Q: The target is a NadR/Ttd14 AAA domain-containing protein from the Patescibacteria group.

Target sequence: MRIAIIGSHGVGKTTLSVKLSDYFGFARIPDIVREAHEKKFIINEETPPESQFWILSKMIELERNTLESWIADKTLFDNIIYGNVILKDQKVKDVIADIVIKEARYDVMLYLPIEFAIADDGLRSLNAEFQAQIDRSYIEFLDKNNFQYQIVRGTVEERFQQALQIIEPLLRPSSQDESANGLPEELVEEAII

Starting minibinder: MSEEIYEKLKEYLSEPERRFFDIILRLAKRLKNMPKEQREKMEDALRFLFFLFMTVDPEIMERLFDILEEYFEKIERESR

Modelled complex:
């Protein structure tokens, strides 16, 4: 099972990801952007194309090749949403978007909205504006491309309980008969041949 | 060693495959000055990037090649 926790930065995605990972015993997809920063890759508004495509390809590789159930709180969508704000070359942005839309596969998408309005006292509101811009851009992107997502909100414990109610029903495997899940019996027999 | 192998196989590759390997070789030259741990991660990602290019829509692949080639040409000009 592939679980994506999505939304703007600073909304508590990592906290929820850790709690769900501990509860279900699921793997967590490594934060490739943080790892690249720690290894002193150049990652800023002038990130070279090779570094950008390295990050994208490594994230895709991890998602495809991690065979156990997993949770990611940094996802392929971040490449589009943050790239649209940070990157200047429209050709690069368009190619990233097309690759991400083709490659992103998540069984559950949990969206974390911004829970508190940040008071506008002038100069300190710039980080709040960026956070809000990302939040709006995320929802617009998901809706435009018809991605299915579910919003979880409230306290850490409330978000966790809402996530459990969404995820737990999906963990009931079709233990002995996959054809019972909507595949016609004749198609199953042909696939066996 | 990789360059020698590429020269031997070059005539058996399609034009898109030759183009991709040229990009990989140019990128590999840039990676030589990276710390070993960082270089190894990049090399693994490049192998997967090749797999991705072979499975992604050819039109997307061509746009990616154009971007990377333009970027490498710019860098090579500026490094003189």
């Amino acid at each position: 099972m592939r679980i994506a926790i999505i939304g703007s930065h600073g909304v508590g995605k990592t906290t929820l990801s850790v709690k769900l990972s501990d509860y279900f015993g699921f793997a967590r997809i490594p934060d490739i952007v943080r790892e690249a920063h720690e290894k002193k890759f150049i990652i800023n508004e002038e990130t070279p194309p090779e570094s950008q495509f390295w990050i994208l390809s490594k994230m895709i590789e991890l998602e495809r090749n991690t065979l156990e159930s997993w949770i990611a709180d940094k996802t392929l969508f971040d490449n589009i949403i943050y790239g649209n704000v940070i990157l200047k070359d429209q050709k690069v942005k368009d190619v990233i978007a097309d690759i991400v839309i083709k490659e992103a596969r998540y069984d559950v998408m949990l969206y974390l909205p911004i829970e508190f309005a940040i008071a506008d006292d002038g100069l300190r509101s710039l980080n709040a504006e960026f956070q809000a811009q990302i939040d709006r851009s995320y929802i617009e992107f998901l809706d435009k491309n018809n991605f299915q997502y579910q919003i979880v909100r409230g306290t850490v414990e409330e978000r966790f309980q809402q996530a459990l109610q969404i995820i737990e029903p999906l963990l009931r495997p079709s233990s002995q008969d996959e054809s019972a899940n909507g595949l016609p019996e004749e198609l199953v027999e042909e696939a066996i041949i | 060693m990789s360059e020698e192998i590429y020269e031997k196989l070059k005539e058996y590759l399609s034009e898109p495959e030759r183009r991709f390997f040229d990009i990989i070789l140019r990128l590999a030259k840039r990676l030589k000055n990276m710390p070993k741990e960082q270089r190894e991660k990049m090399e693994d990602a490049l192998r997967f990037l090749f797999f991705l290019f072979m499975t992604v829509d050819p039109e997307i692949m061509e746009r990616l090649f154009d971007i990377l080639e333009e970027y490498f040409e710019k860098i090579e000009r500026e490094s003189r």

A: Every structure here, like every gain, loss or unchanged result, is a computational estimate, not a measurement.

Q: Is E37Q with R63N likely to harm binding?

A: Yes, a large loss is predicted. The binder's Glu37 and Arg63 form salt bridges with target Lys39 and Asp98, respectively. Neutral amides cannot keep those bridges, which may be why the mutant has no reliable pose.

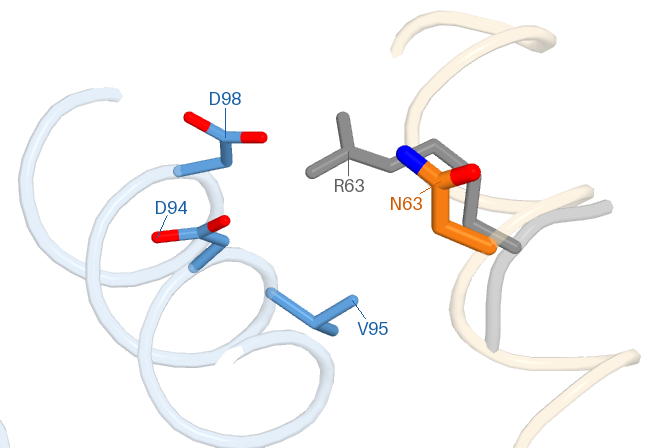
R63N, old side chain gray and new orange, with target Asp94, Val95 and Asp98 in blue. In every panel, a dashed line is a polar contact in that particular model; a bond that most other predictions lack is treated as absent in the text.

Q: How would A45W with I60L change the interaction?

A: It is predicted to weaken it. Binder Ala45 rests against target Trp54, and binder Ile60 against Asp98 and Ile99. The mutant's placement is uncertain, and this pair cannot separate the two effects.

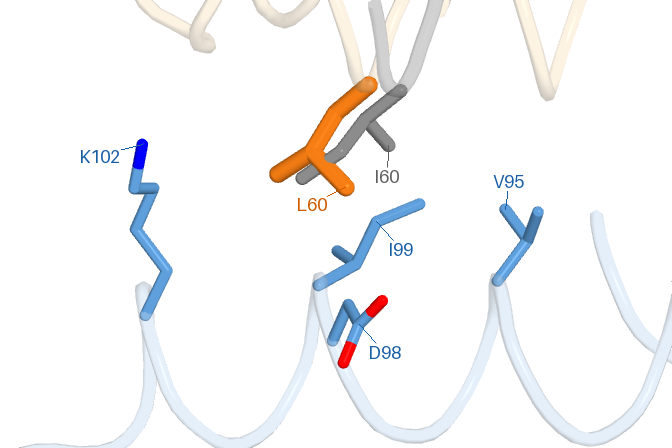
I60L with target Asp98 and Ile99.

Q: Say we engineer in Q38N and E70D. Gain, loss or no real change?

A: No real change is expected. At binder position 38, the shorter asparagine loses a hydrogen bond to the backbone of target Lys39 and contact with Phe41. Binder Asp70 preserves the salt bridge to target Lys91, suggesting either acid can serve there.

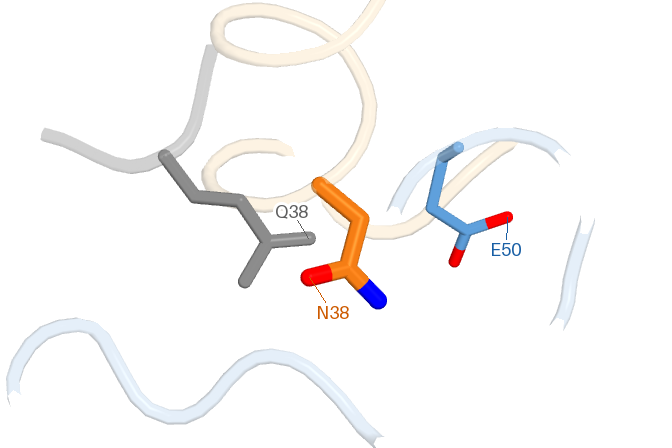
Q38N with target Glu50, the old binder overlaid on the new pose.

Q: If M42E were the only difference, would binding remain the same?

A: Yes, roughly, by prediction. Binder Met42 lies against target Phe41 and Trp54, whereas glutamate sits near the like-charged target Glu50. New contacts from the binder's Phe48 and Phe51 may offset that, along with lost salt bridges to target Glu35 and Lys39.

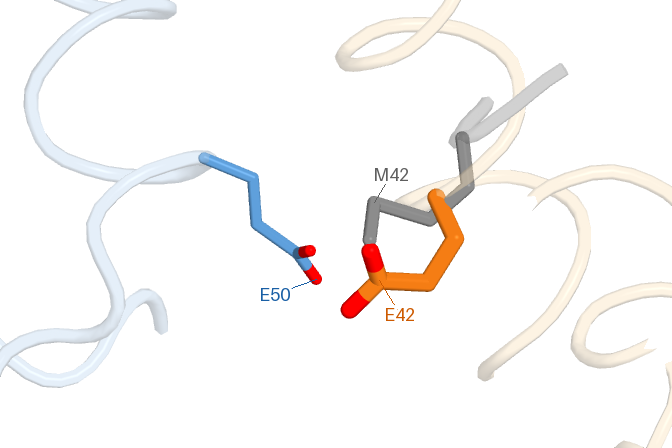
M42E with target Glu50, the old binder overlaid on the new pose.

Q: How's binding affected by M42S with F51M?

A: Negatively, in the prediction. Serine removes most of binder Met42's nonpolar surface, and methionine replaces a ring that leans on target Arg64. No dependable pose emerges to show which matters.

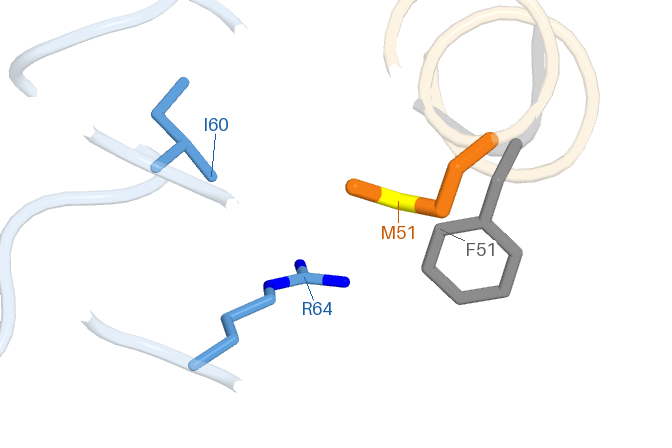
F51M overlaid on the earlier pose, with target Ile60 and Arg64.

Q: Compare A45W alone with the current lead, still the starting design. Which binds more tightly?

A: The current lead is predicted to. Binder Ala45 sits directly against target Trp54, so tryptophan may be too bulky, though the mutant's own position is unresolved.

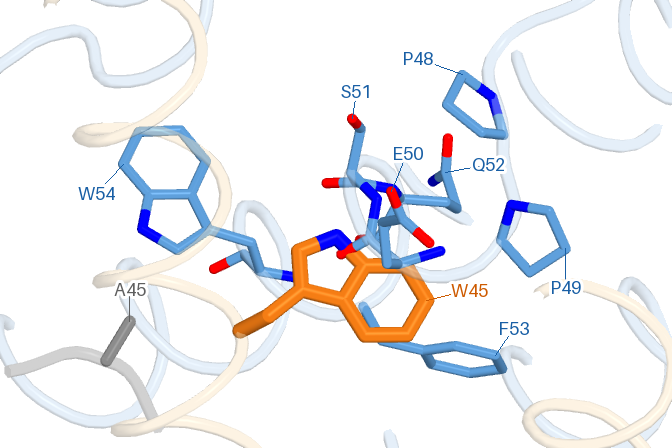
A45W overlaid on the earlier pose, with target Glu50, Phe53 and Trp54.

Q: Is F48Y with R63Y likely to be harmful?

A: Yes, predicted binding falls sharply. Binder Phe48 touches target Ser57, Ile60, Glu61 and Arg64. One tyrosine adds a hydroxyl there, and the other removes the charge paired with target Asp98. Either could explain the lack of a settled pose.

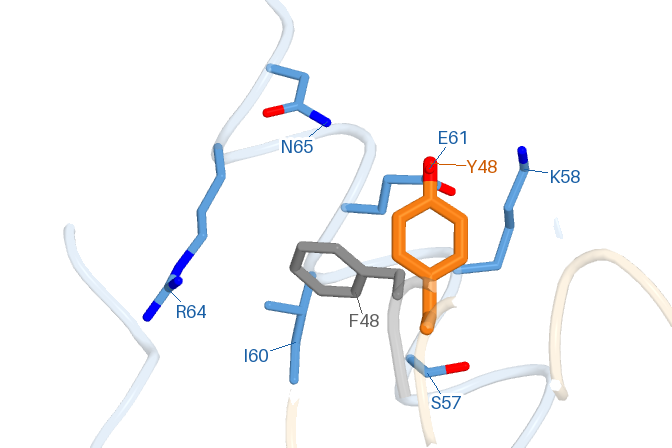
F48Y overlaid on the earlier pose, with target Ser57, Ile60, Glu61 and Arg64.

Q: How would D57V with L68I change the interaction?

A: It is expected to weaken it. Asp57, in a binder loop, pairs with target Lys102, while binder Leu68 only grazes Pro49, Glu50 and Phe53. Losing the salt bridge is a plausible cause, but the mutant cannot be placed reliably.

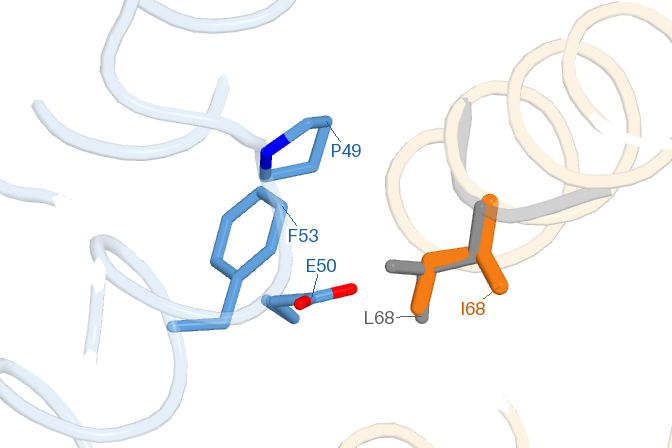
L68I with target Pro49, Glu50 and Phe53.

Q: Say we introduce M42L. Gain, loss or no real change?

A: A predicted gain, making this the current lead. Binder Leu42 gives up methionine's contacts with target Phe41 and Trp54 and just brushes Glu50. Salt bridges to target Glu35 and Lys39 also disappear, so the contacts don't explain the improvement.

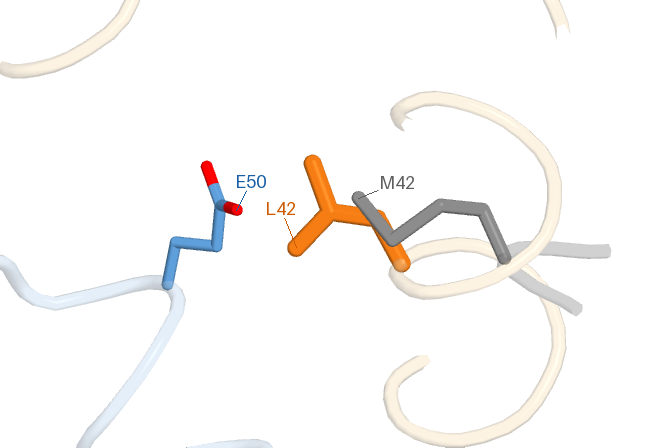
M42L with target Glu50, the old binder overlaid on the new pose.

Q: If F48Y and I60V were the only differences from that lead, would binding stay the same?

A: No, it is computed to drop steeply, with no trustworthy pose. Binder Phe48 now meets target Ser57, and binder Ile60 still meets Asp98 and Ile99. Both mutants containing F48Y fare badly, but neither isolates it.

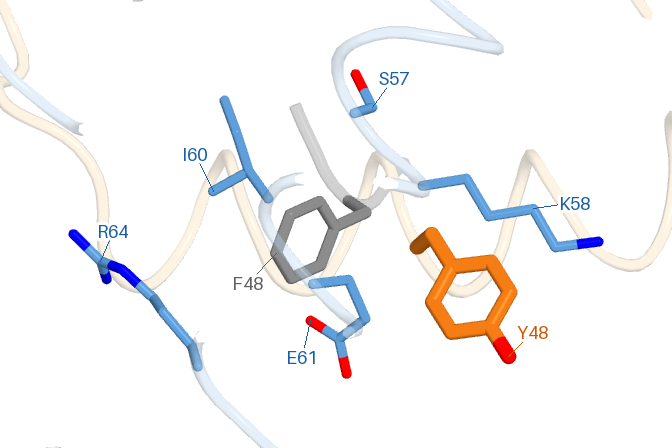
F48Y with target Ser57, Lys58 and Glu61.

Q: How's binding affected by F51W?

A: Very negatively, by prediction. In the current lead, binder Phe51 has no consistent target contact. Tryptophan reaches target Arg64, and binder Lys41 gains contact with Trp54, yet these additions leave the loss unexplained.

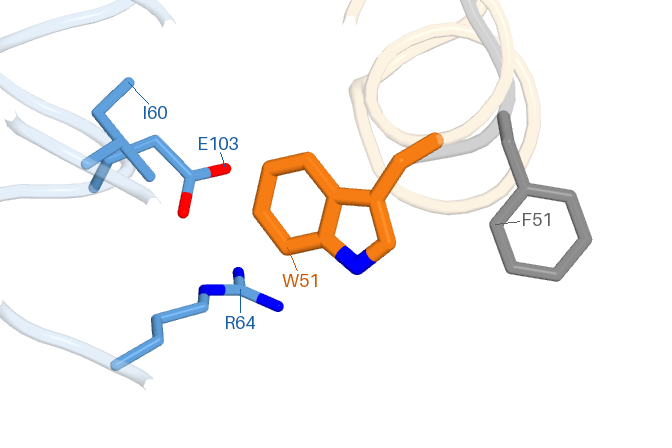
F51W with target Ile60, Arg64 and Glu103.

Q: Which binds more tightly, the F48Q mutant or the current lead?

A: The mutant is predicted to, and it becomes the lead. Where phenylalanine touches only target Ser57, glutamine lies against Trp54, Ser57 and Lys58 and hydrogen-bonds to Ser57 and Glu61. An amide both donates and accepts hydrogen bonds, which probably suits this polar stretch of helix.

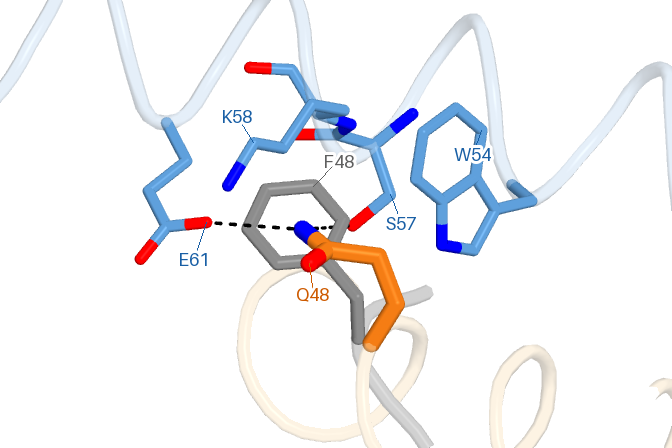
F48Q with target Trp54, Ser57, Lys58 and Glu61, the old binder overlaid on the new pose.

Q: Is K41T with D44E likely to hurt?

A: No, it is predicted to help, and both edits carry forward. Binder Thr41 keeps contact with target Phe41 and adds a hydrogen bond to the backbone of Lys39. Binder Asp44 hardly reaches target Trp54, but the longer glutamate hydrogen-bonds to it, touches Phe41 and forms a salt bridge with Lys39. Either edit could be responsible.

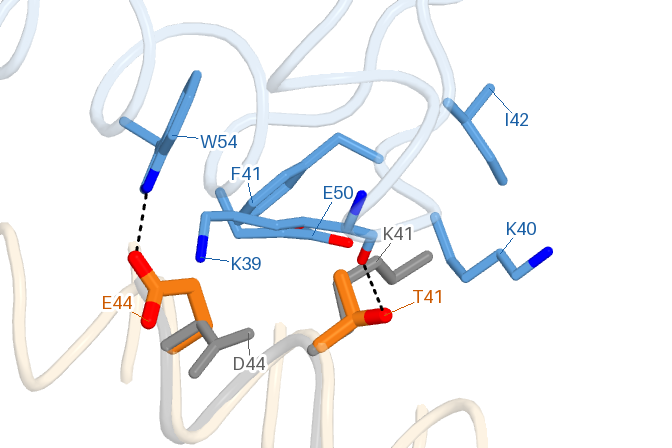
K41T and D44E with target Lys39, Phe41 and Trp54.

Q: How would L52A with I67L change the interaction?

A: It is predicted to weaken it greatly. At binder position 52, alanine keeps target Ser57 but loses Ile99. At 67, leucine keeps target Lys91, Val92 and Val95 but loses Pro49 and Phe53. Binder Thr41 and Gln48 also lose hydrogen bonds, suggesting the disturbance spreads.

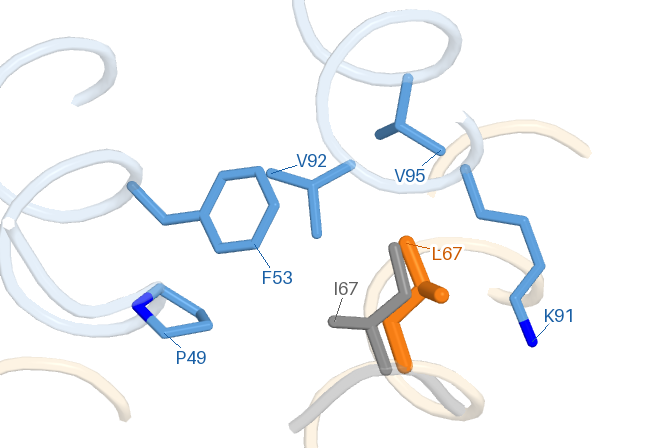
I67L with target Pro49, Phe53, Lys91, Val92 and Val95.

Q: Say we make T41D and I67T. Gain, loss or no real change?

A: A large computed loss. Binder Asp41 trades threonine's hydrogen bond to target Lys39 for a salt bridge and leaves Phe41. Binder Thr67 retains only target Val92 from isoleucine's contacts. A small polar residue probably suits that mostly hydrophobic patch poorly, though both edits may contribute.

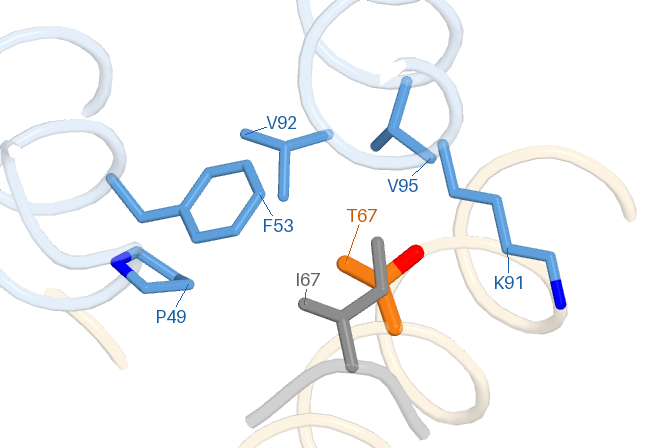
I67T with target Pro49, Phe53, Val92 and Val95.

Q: With only T55L and Y71R changed, would binding remain the same?

A: No, it is expected to increase, and this mutant takes the lead. Binder Leu55 touches target Arg64, as threonine does. Binder Arg71 loses tyrosine's contact with target Pro48, keeps Pro49 and Glu50, and adds a salt bridge to Glu50. That pairing may help, but its share isn't isolated.

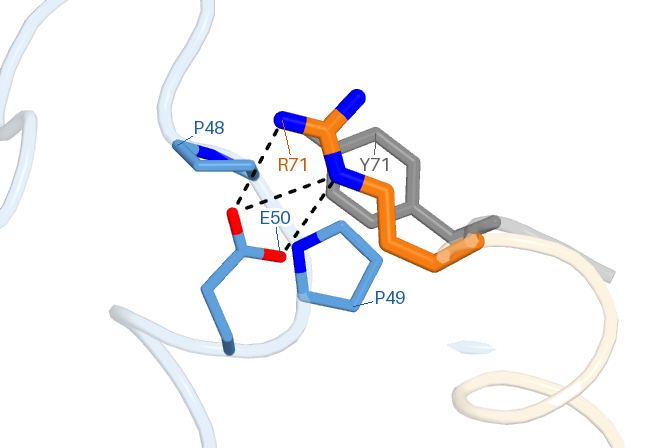
Y71R with target Pro48, Pro49 and Glu50.

Q: How's binding affected by Q48F?

A: Negatively, in the prediction, so the binder keeps Gln48. Phenylalanine still contacts target Trp54, Ser57, Lys58 and Glu61, but the hydrogen bonds vanish. That supports the inference that they give glutamine its advantage.

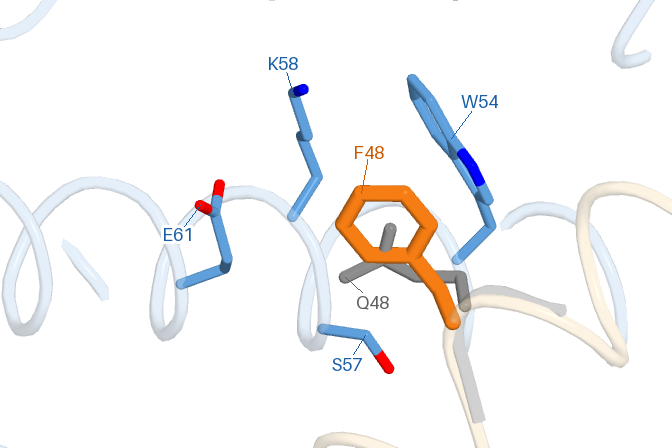
Q48F with target Trp54, Ser57, Lys58 and Glu61.

Q: Which design is best overall?

A: The one carrying K41T, M42L, D44E, F48Q, T55L and Y71R. It is predicted to bind far better than the start, with a confidently modelled interface.

Its sequence: MSEEIYEKLKEYLSEPERRFFDIILRLAKRLKNMPKEQRETLEEALRQLFFLFMLVDPEIMERLFDILEERFEKIERESR

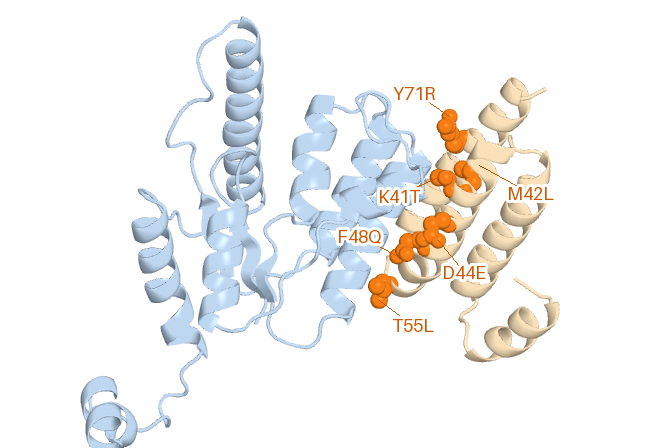
The final complex, target pale blue and binder pale orange, with side chains that differ from the start as orange spheres.

Q: What does this target want from a binder?

A: On the binder's third helix, the predictions favor hydrogen bonding, most clearly from Gln48 to target Ser57 and Glu61. They also favor Thr41 and Glu44 together, facing target Lys39, Phe41 and Trp54, and leucine at 42, for unclear reasons.

On the fourth helix, they favor hydrophobic Ile60, Leu64 and Ile67 across the target surface formed by Pro49, Phe53, Val92, Val95 and Ile99. Complementary charges surround it: binder Asp57 with target Lys102, Arg63 with Asp98, an acid at 70 with Lys91, and Arg71, introduced alongside Leu55, with Glu50.

They disfavor tryptophan at binder positions 45 and 51, and phenylalanine in place of Gln48. On the weaker evidence of paired edits, they also argue against tyrosine at 48, shrinking Leu52, replacing Ile67, and removing the charge at 57 or 63.